Biochemist: The target is a DUF4279 domain-containing protein from Planococcaceae: MEQTSFYTYIKLAGNDDFPLNEVTARLQIEPTEAWRVGDKVRPNSPLERFYTCWLYKIGPVKSLDVDDVLVPLYERFHSKVDSINALKEQYDLSVRIVVVIEIENGEKPALTIAPTFSQFASSMGAEIDIDLYAYAYSEVSHD

The starting nanobody, numbered sequentially along its chain, is: EVQLVESGGGVVQPGGSLRLSCVASRITVGNSLMAWYRQTPGNQRDWLATIGPQGSTRYADSVKGRFTVSRDNAKNTVYLQMNSLRPEDTALYYCRDKLSSYWGQGTLVTVSS

Predicted structure:
């Protein structure tokens, strides 16, 4: 049976020329994905990336509690806010946090953004972008 | 979902000016890498200008000095001021959040004598 799941990631993105290895060095965190403008989206793809990005992903996890991905993200990055803001200033980067939610069988998760998490995101000017996929079920399945 | 609605296109004579607008929803233009592109039939979309979160701007050589990208964060709107228009600027103009996969419908600019 499919279960509701989450993943989240933080992106630092900019125009070409910002040094991905400097981001890694200054944060002391290896990205889970990184690319430069002009990189192929995947081997043999005709599609190319049109911006440069440093990205760290938590999950996916099967859960009904969004904190199972938000808390680990916070724990990894909360001490890095000043470094992230210095990189933003130096390279004119955009910082975005994306939460992807796949709801299965009508099992709706609790979606609470704790004040510590919202302050963390706000301290970097980071939007929290929610990609929610809700798989519908018939009223008959509710009995 | 992100929506980008371009407007301000029209018909102008060579040497004329237009200001294009791009109203965004569900993203904050002041936190985003916002860009303008244009497309002629049968061709790829060409990048024209980008404005970063702190207001840095970059321009393609073909439009540098004639086009200016700007934004109004209170209206969540990005602008393209186009001066000294030429017939080769005739195209469908799009704005884009470079961090998303969404394109608007575009706004048509026709420069003809």

Structural biologist: All the structures and outcomes here are computed rather than measured, with each predicted complex scored at its interface.

Biochemist: What does P53N do in the binder's CDR2?

Structural biologist: It scores far below the starting design. P53 rests against target D92, L93 and S94, whereas the mutant cannot be placed reliably on the target. Proline's ring may supply both a snug fit and a loop shape that asparagine cannot maintain.

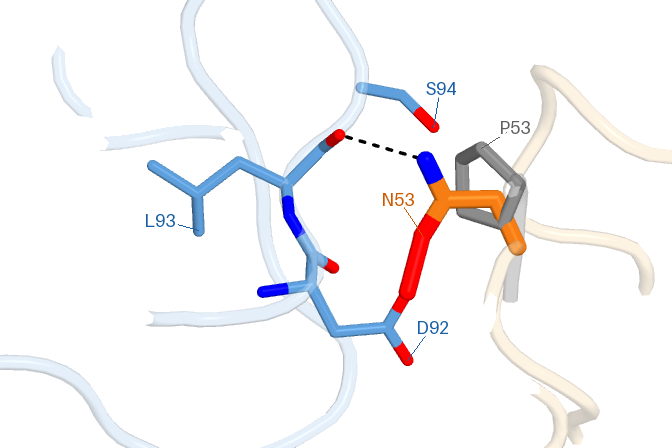
Binder change P53N beside target D92, L93 and S94, with the old side chain gray, the new one orange and target residues blue. Each close-up shows one of several predicted models, with close polar atoms joined by dashes; the discussion ignores those that don't recur across predictions.

Biochemist: And L99G, in CDR3?

Structural biologist: That also falls far below the start. L99 lies against target A13, Y51 and R96, and with glycine no dependable complex emerges. Removing the side chain probably leaves that patch unfilled.

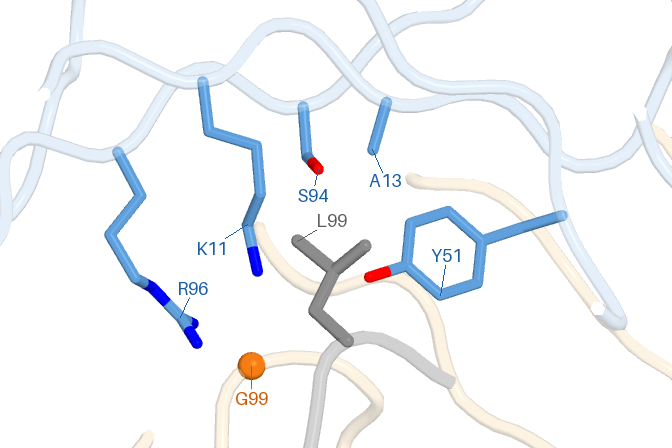
Binder change L99G near target A13, Y51 and R96.

Biochemist: What about N31I in CDR1 together with P53Y?

Structural biologist: The pair scores far below the start. Binder N31 originally hydrogen-bonds to the backbone of target G125 and, through its own backbone, to target S94. The mutant's placement is uncertain. Tyrosine may crowd proline's site, but I cannot separate the two changes.

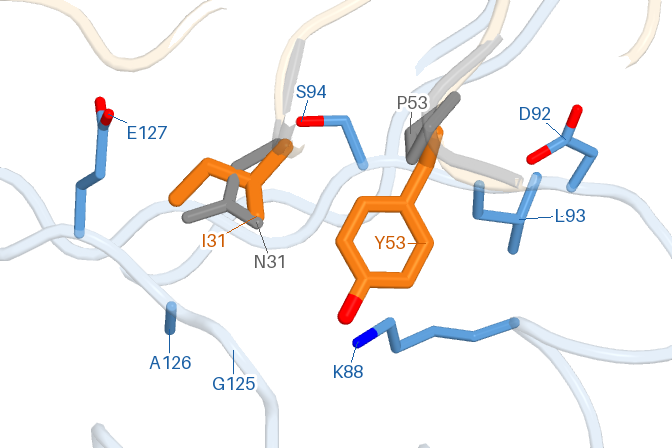
Binder changes N31I and P53Y, overlaid on the earlier pose, near target D92, L93, S94 and G125.

Biochemist: How does G55D with S100T fare?

Structural biologist: Far below the start, with no trustworthy arrangement of the complex. Binder G55 in CDR2 only grazes target D92, and S100 in CDR3 has no consistent partner. An aspartate near D92 could be repelled, though either change might be responsible.

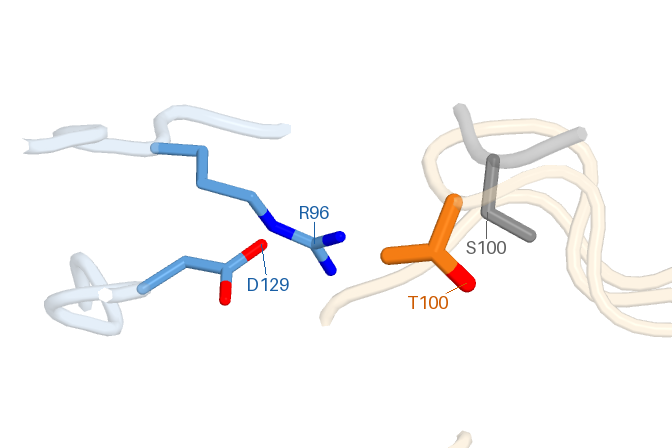
Binder change S100T with target R96 and D129.

Biochemist: What happens with G52S in CDR2?

Structural biologist: It scores far below the start. G52 just brushes target D92, and the serine mutant finds no convincing placement. Perhaps its hydroxyl is poorly accommodated there.

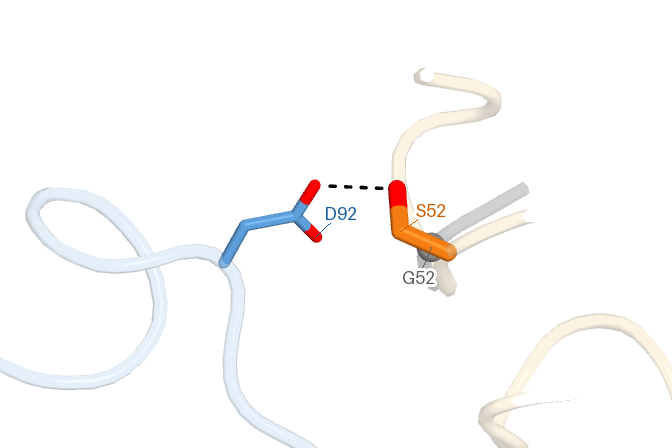
Binder change G52S beside target D92.

Biochemist: And G52A at the same position?

Structural biologist: This mutant scores above the start and becomes the running best. Alanine settles against target D92, suggesting room for a methyl group without serine's hydroxyl. Elsewhere, binder S56 gains a hydrogen bond to target N15, and binder L99 a backbone hydrogen bond to target K11. Binder K98 trades its contact with target F50 for a salt bridge to D16.

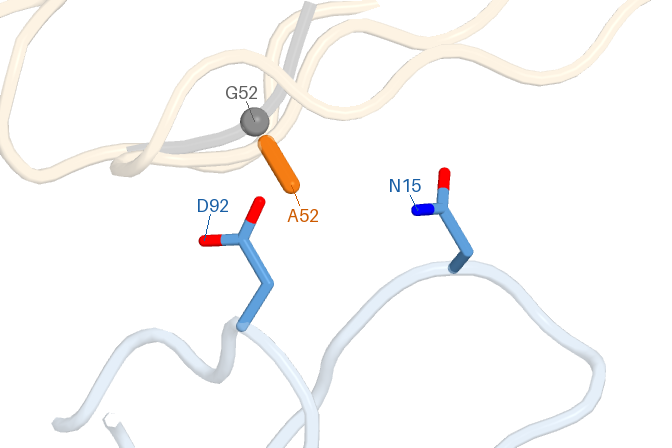
Binder change G52A near target N15 and D92.

Biochemist: Building on that, what do G55L and Y102F do?

Structural biologist: They land far below the running best. Binder position 55 keeps its backbone hydrogen bond to target D92, and position 102 in CDR3 has no lasting contact either way. Binder K98 gains a hydrogen bond to target F50's backbone, while binder L99 loses contact with target S94. These shifts hardly explain the drop; the loop may need glycine's flexibility.

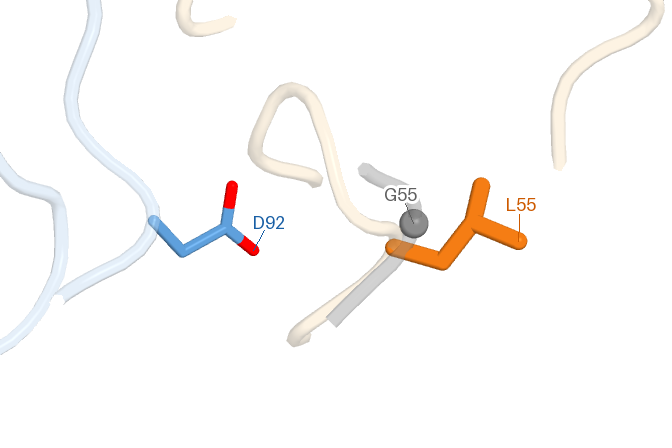
Binder change G55L beside target D92.

Biochemist: How about N31L with K98L?

Structural biologist: Together they score above the running best, and both are carried forward. Binder L31 retains the backbone hydrogen bond to target S94. Binder L98 stays against target Y51, a suitable neighbor for leucine, but gives up the D16 salt bridge. Binder L33 now reaches target Y51, while binder T50 meets target N15 and binder R58 hydrogen-bonds to that residue's backbone. Lost are binder S56's hydrogen bond to target N15, R58's salt bridge to target D17 and L99's packing against target K11. The new packing may outweigh these losses, but neither change can take the credit alone.

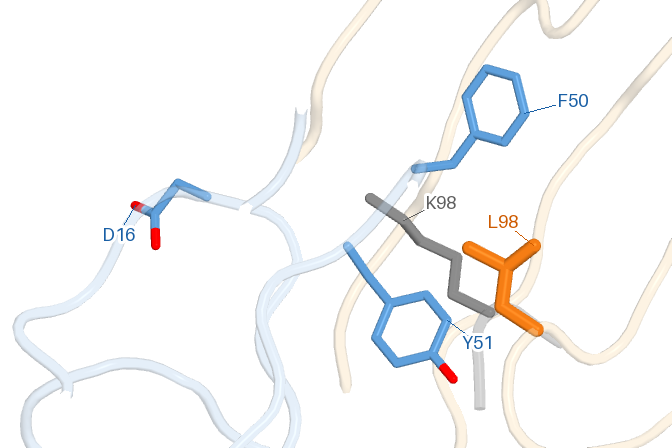
Binder change K98L near target D16, F50 and Y51.

Biochemist: What comes of L33R plus S56G?

Structural biologist: That mutant drops far below the running best and has no reliable docking position. In CDR1, L33 nestles among target A13, G14, Y51 and S94. In CDR2, S56 hydrogen-bonds through its backbone to target N15 and D92, and through its hydroxyl to D92. Arginine may fit badly, or glycine may loosen the loop.

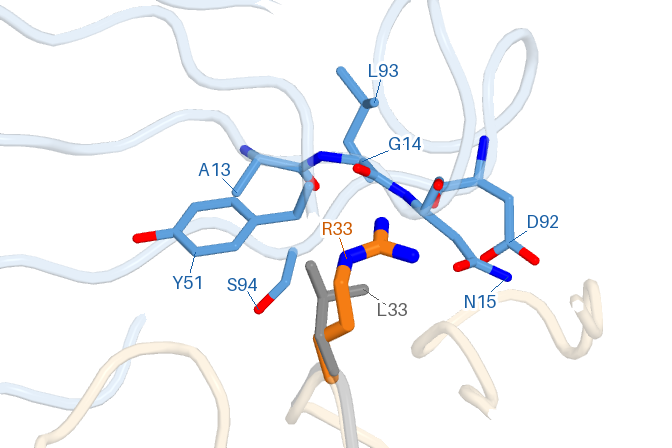
Binder change L33R, overlaid on the earlier pose, near target A13, G14, Y51 and S94.

Biochemist: And S56K by itself?

Structural biologist: It scores far below the running best. Lysine removes the hydroxyl that bonds to target D92, and the predicted complex is too uncertain to show what, if anything, replaces that contact.

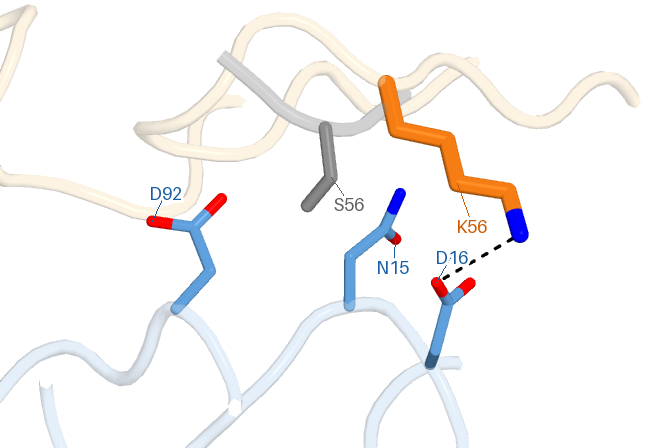
Binder change S56K near target N15, D16 and D92.

Biochemist: What about Q54L and S56K together?

Structural biologist: The combination scores above the running best and takes its place. Binder L54 loses glutamine's hydrogen bonds to the backbone of target K88 and E89, but still lies against E89 and D92 and keeps its backbone bond to D92. Binder K56 preserves the backbone bonds to target N15 and D92, rests along D92 and forms a salt bridge with target D16. Lysine suits those acidic neighbors, yet here it is favored only with Q54L. Leucine may let the loop settle differently, though its effect without K56 is unknown.

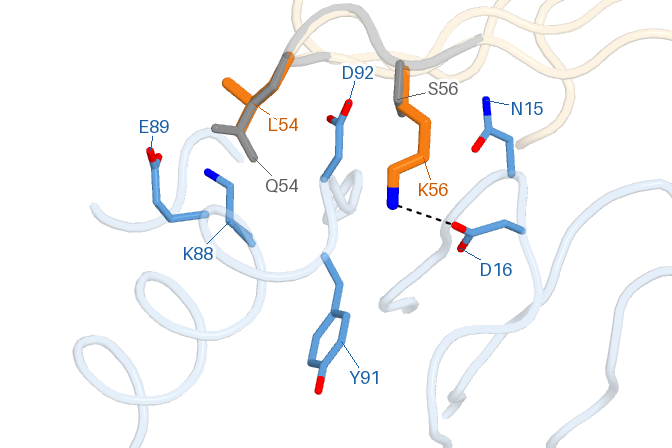
Binder changes Q54L and S56K near target N15, D16, K88, E89 and D92.

Biochemist: Where does L31S with T57N come out?

Structural biologist: Below the running best. Binder position 31 keeps its backbone bond to target S94, and position 57 in CDR2 still only skims target N15. Binder K56 even gains a hydrogen bond to target Y91's backbone, so the contacts don't explain the decline.

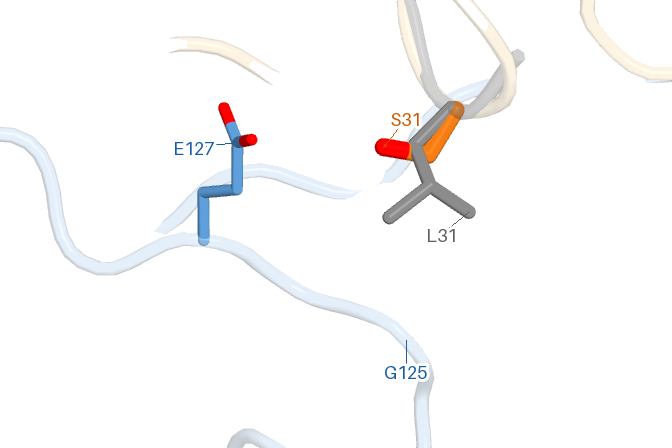
Binder change L31S near target G125 and E127.

Biochemist: And P53R with T57N?

Structural biologist: This pair scores below the running best too. Proline's packing against target L93 and S94 gives way to hydrogen bonds with K88, D92 and L93 and a salt bridge to E89. However, the arginine also presses against the positively charged target K88. Binder N57 remains marginal. Binder L33 shifts from target S94 to N15, and binder L98 gains a backbone bond to target Y51, but binder A52's packing and G55's backbone bond with target D92 disappear. Repulsion and a disturbed loop may cost more than the new bonds provide, although T57N could contribute.

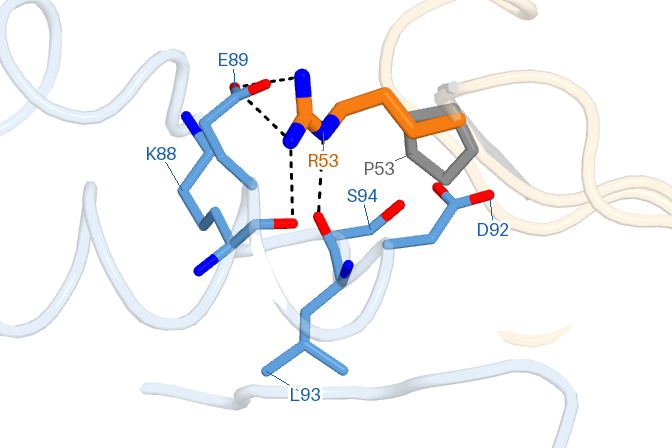
Binder change P53R near target K88, E89, D92, L93 and S94.

Biochemist: What does P53A do alone?

Structural biologist: It comes in below the running best. Alanine makes a backbone hydrogen bond to target D92 but loses proline's fit against L93 and S94. Binder L33 again shifts from target S94 to N15, and binder L99 loses target Y51. As with asparagine, this suggests the ring itself matters.

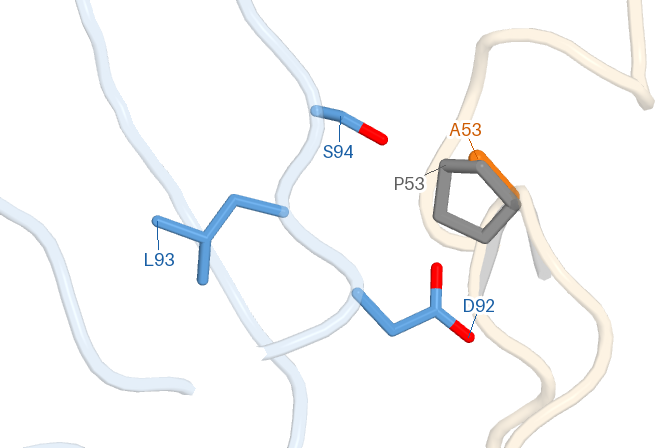
Binder change P53A beside target D92, L93 and S94.

Biochemist: And L33R alone?

Structural biologist: It scores far below the running best, with no credible placement. So this change is damaging even without S56G. Leucine's site among target A13, G14, Y51 and S94 probably cannot accommodate a long, charged side chain.

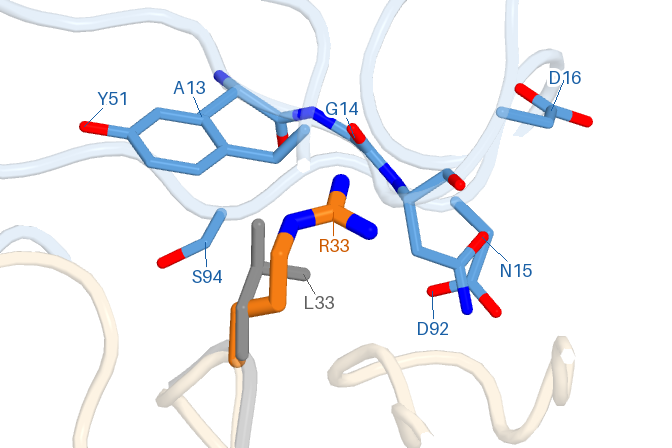
Binder change L33R, overlaid on the earlier pose, among target A13, G14, Y51 and S94.

Biochemist: How do R58P and L99F fare?

Structural biologist: They fall far below the running best. R58 in CDR2 hydrogen-bonds to the backbone of target N15 and F50, whereas proline scarcely reaches N15. Binder F99 keeps target A13 and R96 and adds S94 and V95, but loses Y51. Also gone are binder L33's contact with target Y51, framework W47's with target F50, and binder K56's backbone bond to target N15. Either proline's constraint or phenylalanine's bulk could cause this wider disruption.

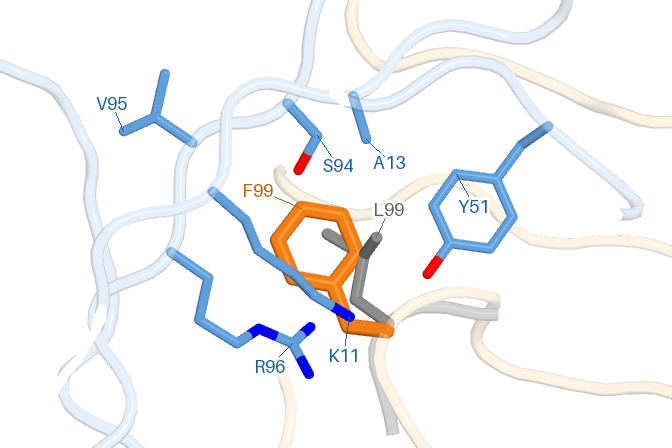
Binder change L99F near target A13, Y51, S94, V95 and R96.

Biochemist: What about L31I with A52N?

Structural biologist: That scores far below the running best, and its position on the target is unresolved. Beforehand, binder L31 has its backbone bond to target S94, and binder A52 sits against target D92. Asparagine may be too large or polar there, as serine seems to be, but isoleucine's branching could also matter.

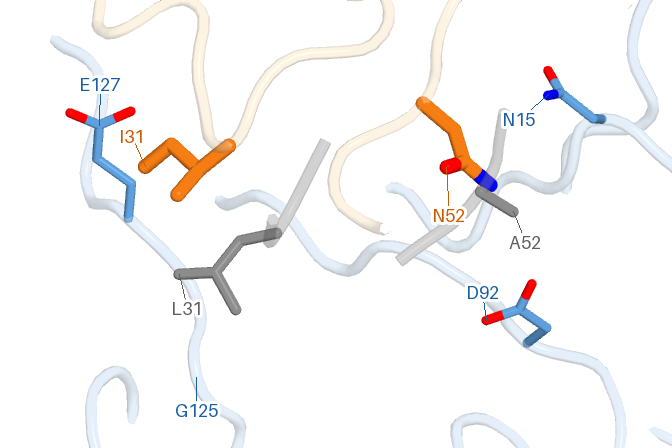
Binder changes L31I and A52N near target N15, D92, G125 and E127.

Biochemist: Which design is best overall?

Structural biologist: The one carrying N31L, G52A, Q54L, S56K and K98L. It scores far above the start and has a confidently predicted interface: EVQLVESGGGVVQPGGSLRLSCVASRITVGLSLMAWYRQTPGNQRDWLATIAPLGKTRYADSVKGRFTVSRDNAKNTVYLQMNSLRPEDTALYYCRDLLSSYWGQGTLVTVSS

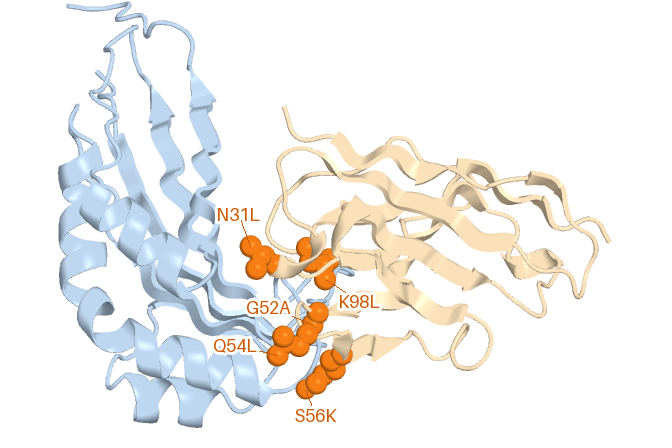
The whole final complex, with the target pale blue, the binder pale orange and side chains that differ from the start as orange spheres.

Biochemist: So what does this target want from a binder?

Structural biologist: The predictions favor a CDR2 fitted closely around target D92, with a small alanine at 52, proline at 53 and probably glycine at 55. Backbone hydrogen bonds from binder positions 54 to 56 hold that aspartate. Lysine at 56 reaches target D16 when paired with leucine at 54, and binder R58 bonds to the backbone of target N15 and F50.

Around target A13 and Y51, they favor nonpolar side chains, with leucines at binder positions 33, 98 and 99, while framework Y37 and W47 meet target F50. The best design also has leucine at 31 and keeps polar links from binder T28 to target E127, and from binder S32 and D97 to target R96, although no mutant tests those links.

They argue against arginine at binder position 33, serine at 52, replacing P53 or stripping the side chain from L99. Extra hydrogen bonds do not guarantee a higher score, and a change like S56K has to be judged together with its neighbors.